The target is a methyl-accepting transducer domain-containing protein from Azoarcus sp. DD4.

Target sequence: MHTAFTEIRQLVEDFLRRTAAIAELTHQVKGIAGQTNLLALNAAIEAARAGEQGRGFAVVADEVRKLAEHSSQAAGGIEEVATALGAQSATVGDSLQSGHRSLEAALEQLAGLQQVMLAAGDAVATTTREIDGNAEAVREQSRGSTEVAGKVDEIARMVEDNSQVVVRAAGAARKLEELAGGLAGAVLVFRV

Starting binder sequence: MLERLLREHIRQADRINRLIVKLSKVDYDSPEGRRLFRELARAPRKQSRTFPEIEEAAEEMAS

Structure prediction before any mutation:
């Protein structure tokens, strides 16, 4: 891509050089045509003043003058075309350079994006490992909760057993109270 | 190609100018005057032959 851009840029520069050379050459044609026109005009006047001796020369001098005018007009037309082509080519060259700079900037942005994408991939991989670790911790916690539920059930049975012990103890206490009352009654009868 | 044709046109114009100057400095009836006159009489026709080629080359450049 860089080589293709360089080659196209050189082609544009070569074309600009050629159109500038043509414009310069047409400028020279106009200059020498003006010279020829003046020389031919003076020659035609001199030949006319020479009478019969200069008649053929006057005709040729006038023909040369007319050719010089034609040359100047043709050169003017070519100069306009060369100038327009030069301007167009310069614009193409500018657009090409601007496009090249934009492309280079885009490639640099893509390289930066690649680095961000690699960092994002690493972050996702780390997060995935953390999620796996969390999932394992949740499973351990679930097993632990099941164990705690079992121990709470054991405690509930112990509480029930203790309740029954208390009931029996209350029953024994009532029996002792009953016996004590009976004994107290027996003691009061023998007094006397 | 247009550059070559334009340079040739310039060379031919130069030659015509030199012939005009030389001819103006000599007797029209002299052997040199007659020779120069013959050369100058042919020169416009020779130069005008380049116009069609120049015009064609210029149009090709513009297309």
């Amino acid at each position: 891509m860089h080589t293709a851009f360089t080659e196209i840029r050189q082609l544009v520069e070569d074309f600009l050089r050629r159109t500038a050379a043509i414009a310069e050459l047409t400028h020279q044609v106009k200059g020498i045509a003006g010279q020829t026109n003046l020389l031919a005009l003076n020659a035609a006047i001199e030949a006319a003043r020479a009478g019969e001796q200069g008649r053929g020369f006057a005709v040729v001098a006038d023909e040369v003058r007319k050719l010089a005018e034609h040359s100047s007009q043709a050169a003017g037309g070519i100069e306009e075309v060369a100038t327009a082509l030069g301007a167009q080519s310069a614009t193409v060259g500018d657009s090409l350079q601007s496009g090249h700079r934009s492309l280079e900037a885009a490639l640099e942005q893509l390289a930066g994006l690649q680095q961000v994408m690699l960092a994002a991939g690493d972050a996702v991989a780390t997060t995935t490992r953390e999620i796996d670790g969390n999932a394992e911790a949740v499973r351990e916690q679930s097993r632990g909760s099941t164990e705690v539920a079992g121990k709470v059930d054991e405690i509930a049975r112990m509480v029930e057993d203790n309740s029954q012990v208390v009931v029996r103890a209350a029953g024994a206490a009532r029996k002792l109270e009953e016996l004590a009352g009976g004994l107290a009654g027996a003691v009061l009868v023998f007094r006397v | 190609m247009l550059e070559r044709l334009l340079r040739e046109h310039i060379r031919q114009a130069d030659r015509i100018n030199r012939l005009i100057v030389k001819l103006s400095k000599v007797d029209y009836d002299s052997p040199e005057g007659r020779r120069l006159f013959r050369e100058l009489a042919r020169a416009p026709r020779k130069q005008s032959r380049t116009f069609p080629e120049i015009e064609e080359a210029a149009e090709e450049m513009a297309s």

All structures and effects described here come from prediction rather than measurement, and real binding may differ.

The first mutant is H9F, and its predicted effect is negative. In the starting design, H9 on the binder's first helix lies against the target's S71 and hydrogen bonds to it. Phenylalanine still touches S71 and also reaches the target's V29, but its ring has no polar atom, so the hydrogen bond disappears. The added nonpolar contact apparently does not pay for that loss. The starting design remains the incumbent.

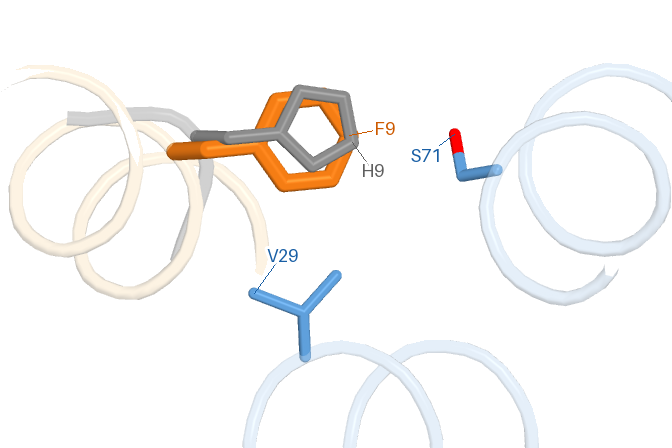
H9F beside the target's V29 and S71, with the old side chain in gray, the new one in orange and target residues in blue. Here and below, any dashes link polar atoms that lie close in one sampled model; the description keeps to bonds found in a majority of the models.

E3R/L23K/L40M is predicted to destabilize the complex greatly. In the incumbent, E3 on the first helix rests against the target's L25. L23, further along that helix, and L40, on the second, share the target's F57, with L40 also covering its V60. The mutant has no reliable bound arrangement, so its new contacts are unknown. A reversed charge, a new charge beside an aromatic ring and a more flexible side chain arrive together, and none can be singled out.

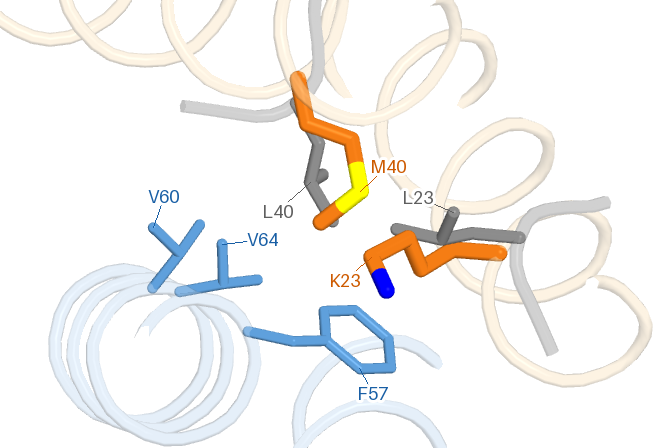
L40M and L23K, laid onto the earlier design's pose, with the target's F57, V60 and V64.

With R7M/I16T/N17W, the modelled interaction gets much weaker. All three positions are on the first helix, where R7 touches the target's L25, I16 meets its V64, and N17 lies against its T36 and L39 while hydrogen bonding to T36. Again the mutant cannot be placed with confidence. Exchanging a small, hydrogen-bonded amide for a bulky indole is a plausible cause, though the other two mutations may contribute.

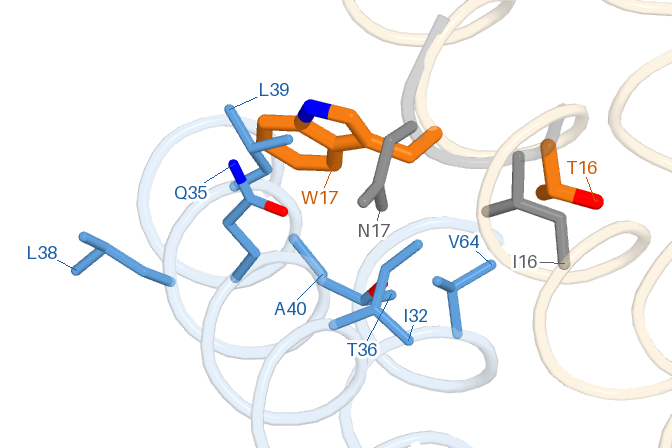
N17W and I16T, laid onto the earlier design's pose, with target residues including T36, L39 and V64.

P44K is computed to be favorable. P44, on the second helix, sits against the target's E63 and V64. Lysine keeps both contacts and adds a salt bridge to E63, which suits a spot where a charge lies next to a hydrophobic side chain. Removing a proline may also let the helix form more regularly. Elsewhere, the binder's loop residue Y28 gains contact with the target's A50, and the binder's D29 with the target's Q53. This mutant becomes the incumbent.

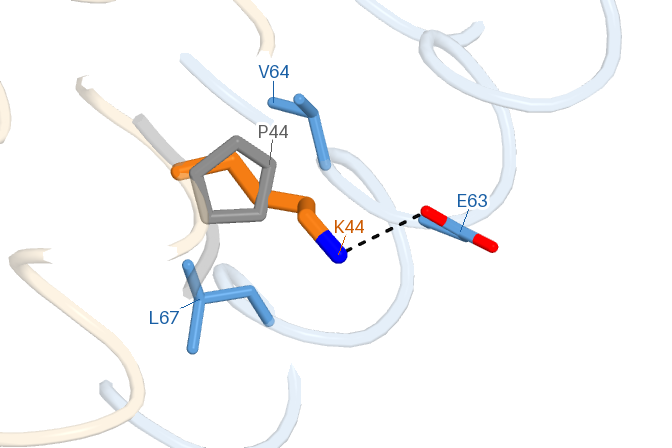
P44K with the target's E63, V64 and L67.

H9Y/F51L/M61F is expected to be a stronger binder. Tyrosine at position 9 reaches the target's V29, as phenylalanine did, while keeping the hydrogen bond to S71. On the second helix, L51 retains the target's H70 and S71 but gives up L67, and the binder's nearby E55 gains a hydrogen bond to H70. Near the end of that helix, F61 keeps methionine's contacts with the target's I22, V81, A82 and L85 and adds T19, spreading a ring over a largely hydrophobic patch. The credit cannot be divided, and all three mutations join K44 in the new incumbent.

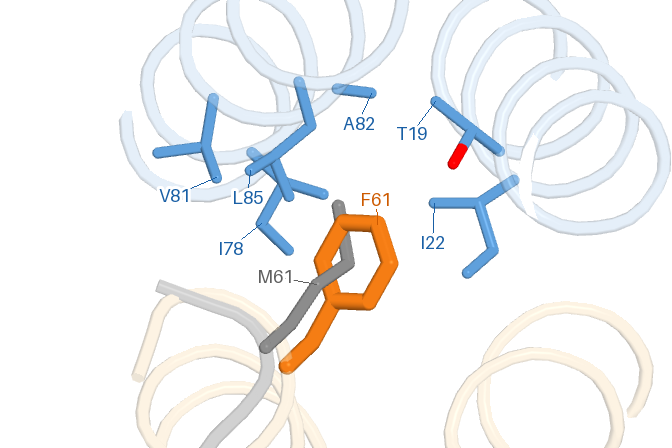
M61F among the target's T19, I22, I78, V81, A82 and L85.

For I10H/V21F/L51V, the predicted effect is strongly negative. On the incumbent's first helix, I10 contacts the target's Q28 and V29, and V21 its L39; on the second, L51 meets its H70 and S71. No dependable pose emerges for the mutant. A polar ring beside V29, extra bulk beside L39 or a shorter, beta-branched side chain in the second helix could each spoil the fit.

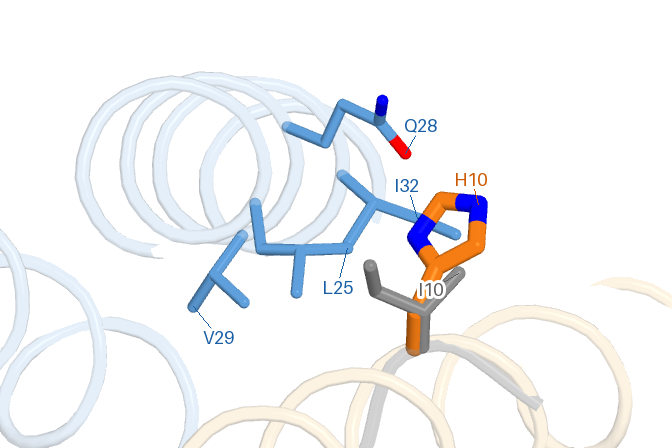
I10H, laid onto the earlier design's pose, with the target's L25, Q28, V29 and I32.

S48Y/E55V/A62M leaves the modelled interaction about where it was. On the second helix, S48 and A62 only graze the target's L67 and V81 respectively, and their larger replacements make full contact. Valine at 55, however, cannot keep the hydrogen bond to the target's H70 and just brushes its A74. Gains and losses may cancel, or these positions may matter little. The incumbent stays.

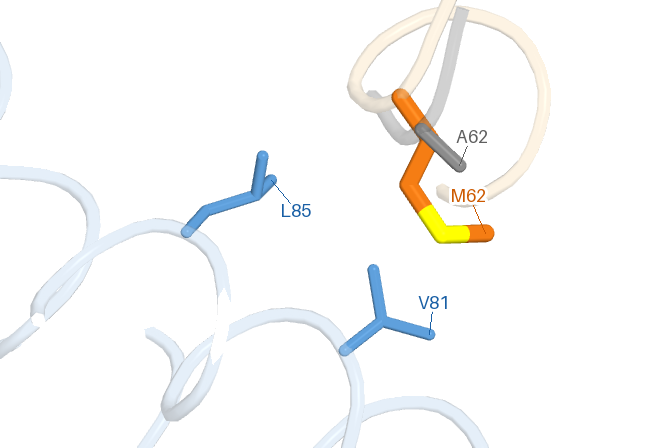
A62M with the target's V81 and L85.

I20L/F37A/F61L is computed to be roughly neutral. On the first helix, leucine at 20 meets the target's L39 and A40 just as isoleucine does. On the second, F37 covers the target's G56, F57 and V60, whereas alanine scarcely reaches F57, and leucine at 61 keeps only the target's L85. The binder's Y28 and L40 gain contact with the target's E46 and V64 respectively, but the contacts do not really explain why removing two rings costs so little. Neither ring seems indispensable, although the mutant is not carried forward.

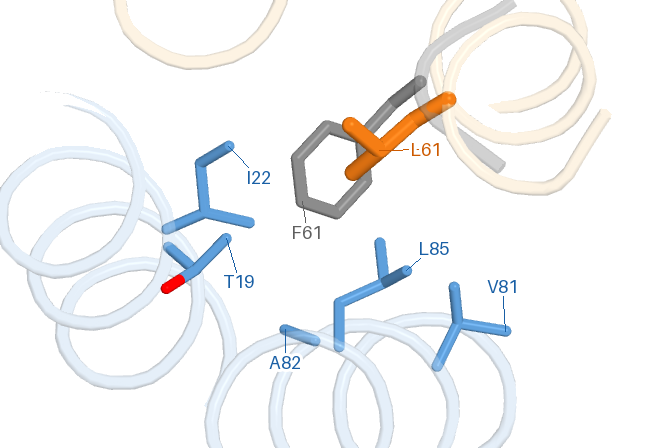
F61L with the target's T19, I22, V81, A82 and L85.

D14N has no clear predicted effect. Aspartate and asparagine at this first-helix position both lie against the target's I32. They are nearly the same shape, and isoleucine offers no partner for a charge, which probably explains why neutralizing it changes little. The incumbent keeps D14.

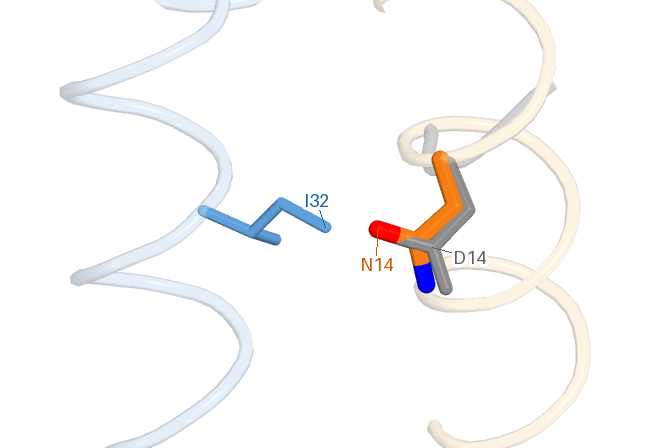
D14N beside the target's I32.

R7H is expected to bind about as well as the incumbent. Histidine takes over arginine's contact with the target's L25, early in the first helix. That contact seems to need neither arginine's length nor its full positive charge, but the exchange brings no gain and R7 stays.

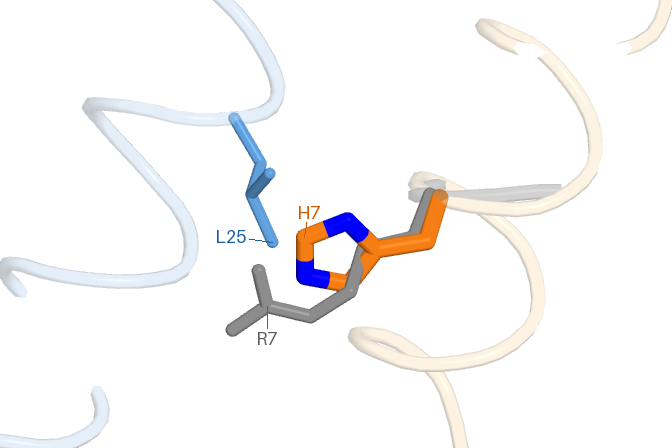
R7H beside the target's L25.

E3G is predicted neither to stabilize nor to destabilize the complex appreciably. Glutamate near the start of the first helix leans on the target's L25, while glycine only skims its I22 and L25. Deleting a side chain is a direct test of its worth, and this one appears to contribute little. The incumbent is unchanged.

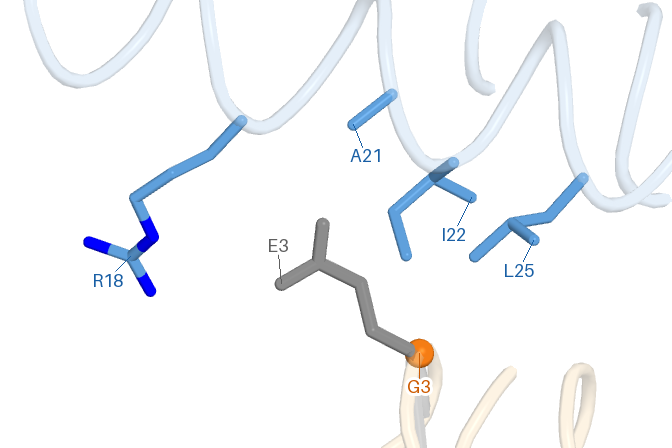
E3G with the target's R18, A21, I22 and L25.

With Y9H/F37M/A58G, the modelled interaction holds about steady. Histidine, back at position 9, now touches the target's V29 and still hydrogen bonds to S71. On the second helix, methionine at 37 covers the target's G56, F57 and V60 as phenylalanine does, while glycine at 58 nearly loses alanine's contact with the target's I78. The binder's L2 picks up I78, perhaps compensating. The result suggests that tyrosine is not essential if the hydrogen bond survives. None of these mutations is kept.

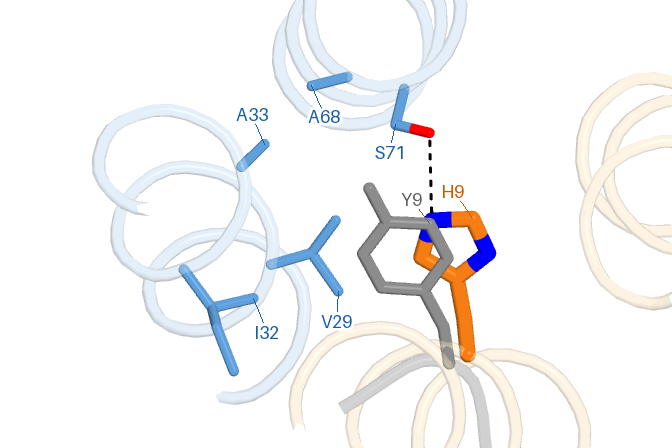
Y9H with the target's V29, I32, A33, A68 and S71.

The predicted effect of Y9W/L23K/Q47M is negligible. Tryptophan preserves the contact with the target's V29 and the hydrogen bond to S71, and extends to its I32 and A33. The binder's A13 and D14 lose I32 as its I10 gains it, so contacts are largely redistributed. K23 still touches the target's F57, and M47 on the second helix replaces glutamine against the target's L67. Because L23K is tolerated here, E3R or L40M looks the likelier cause of the large loss with E3R/L23K/L40M, though the backgrounds differ. The incumbent stands.

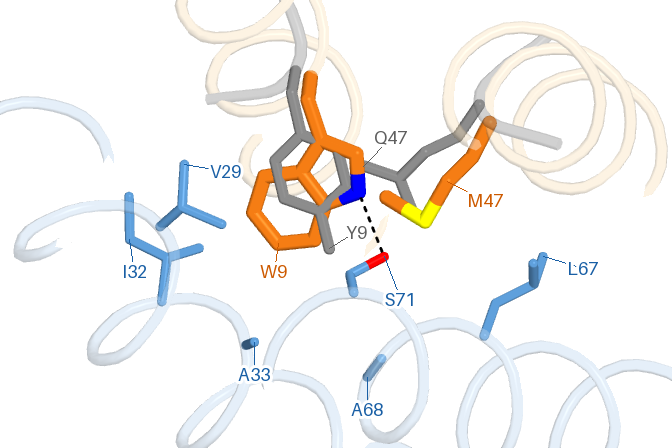
Y9W and Q47M with target residues including V29, I32, A33, L67 and S71.

L2P/L6F/L23F is computed to be unfavorable, and the incumbent is retained. At the start of the first helix, proline loses L2's contact with the target's I22 and finds no lasting substitute. F6 keeps leucine's contacts with the target's L25 and V29 and adds I22, T26 and I78, while F23 stays against the target's F57. More contacts do not guarantee a better design: the ring at 6 may crowd the interface, or the loss of L2 may outweigh it.

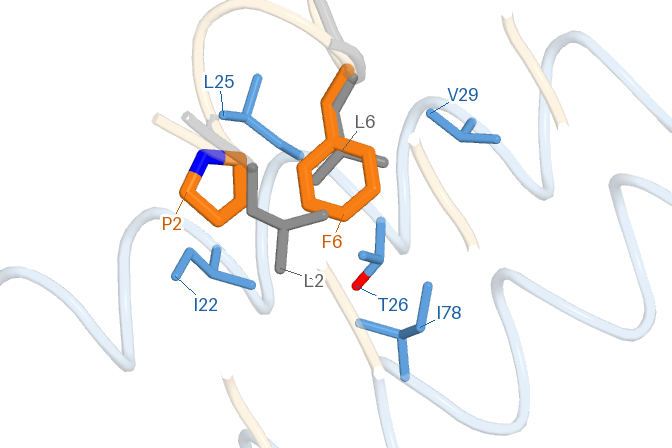
L6F and L2P with the target's I22, L25, T26, V29 and I78.

L23A makes little difference to predicted binding. Even alanine, late in the first helix, still touches the target's F57. Together with the tolerated lysine, this suggests that position 23 needs no large hydrophobic side chain, perhaps because the binder's Y28, F37 and L40 also surround F57. Leucine stays in the incumbent.

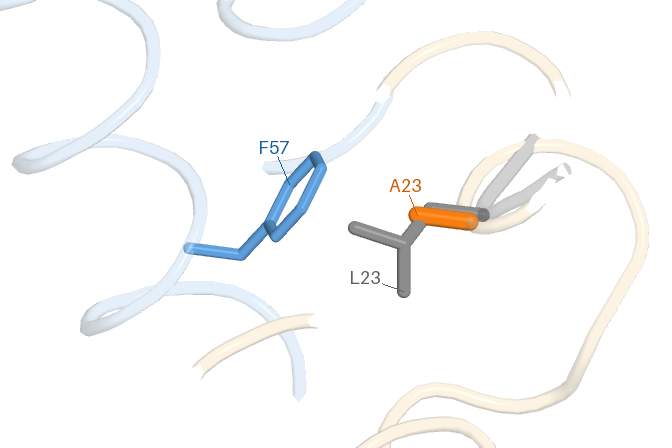
L23A beside the target's F57.

E3L/D14E/L40A is expected to be a weaker binder, so it is set aside. Leucine at 3 adds the target's A21 and I22 to the existing L25 contact, and glutamate at 14 stays against the target's I32. Alanine at binder position 40 loses the target's F57 and V60 and makes no consistent contact. That uncovered hydrophobic surface is the most likely cause, although no mutant changes L40 alone.

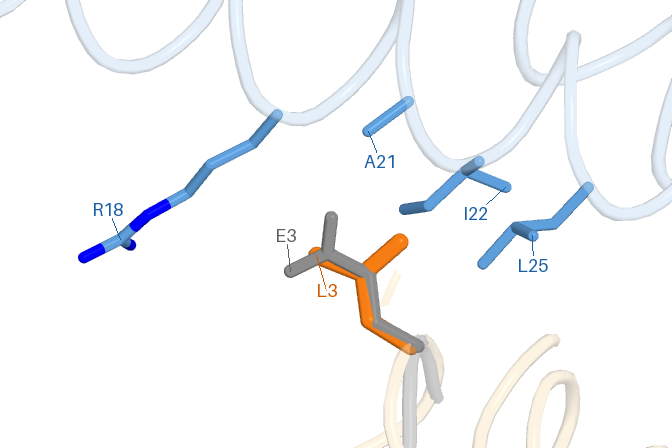
E3L with the target's R18, A21, I22 and L25.

A62P leaves the predicted stability of the complex about the same. Alanine has only a marginal contact with the target's V81, and proline settles against its L85 instead. Proline usually disrupts a helix, but so close to the binder's C-terminus there is presumably little helix left to disturb. The incumbent keeps A62.

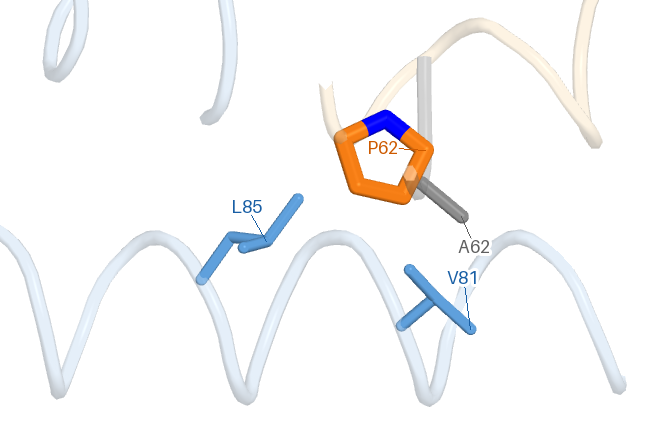
A62P with the target's V81 and L85.

E3M is computed to be neither favorable nor unfavorable. Methionine extends glutamate's contact with the target's L25 to its A21 and I22, while the binder's F61 loses the target's T19. With glycine and methionine both about equal to glutamate, extra hydrophobic surface at this end of the first helix appears to buy little. The incumbent holds.

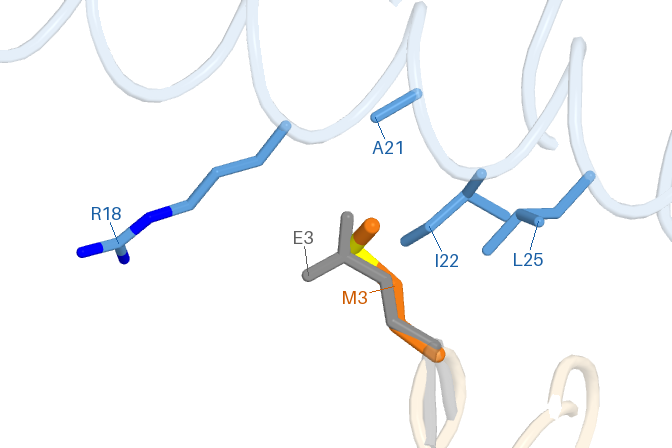
E3M with the target's R18, A21, I22 and L25.

The best design overall carries H9Y/P44K/F51L/M61F. It is expected to be a much stronger binder than the starting design, and its interface is predicted with confidence.

Final binder sequence: MLERLLREYIRQADRINRLIVKLSKVDYDSPEGRRLFRELARAKRKQSRTLPEIEEAAEEFAS

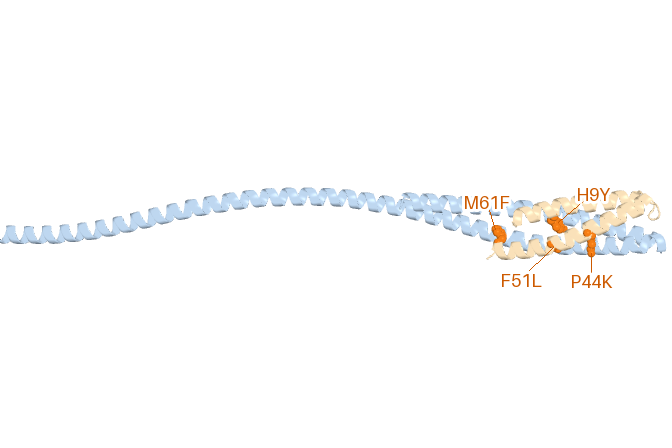
The whole final complex, with the target in pale blue, the binder in pale orange and the side chains that differ from the start as orange spheres.

For this target, the predictions favor two helices that cover a long, mostly hydrophobic helical surface and meet its few polar groups with suitable partners. The clearest preferences are at binder positions 44 and 9. Lysine at 44 can pair with the target's E63 while lying against V64. Position 9 does best with a ring that can hydrogen bond to the target's S71: tyrosine, histidine and tryptophan all appear workable, whereas phenylalanine is disfavored.

The evidence from combined mutations is less direct. It favors leucine at binder position 40 over the target's F57 and V60, leucines at 2 and 6 along the target's I22, L25 and V29, and keeping the binder's I10, I16, V21 and hydrogen-bonding N17. Leucine at 51 beside the target's H70 and S71 belongs to the best design, as does phenylalanine at 61 on the patch around the target's V81 and L85, though leucine seems acceptable at 61 too.

Binder positions 3, 7, 14, 23 and 62 tolerate the single mutations tried, with no clear predicted gain. The predictions argue against giving up the hydrogen bond to the target's S71 and, more tentatively, against shrinking binder position 40 or putting large rings at 6, 17 or 21.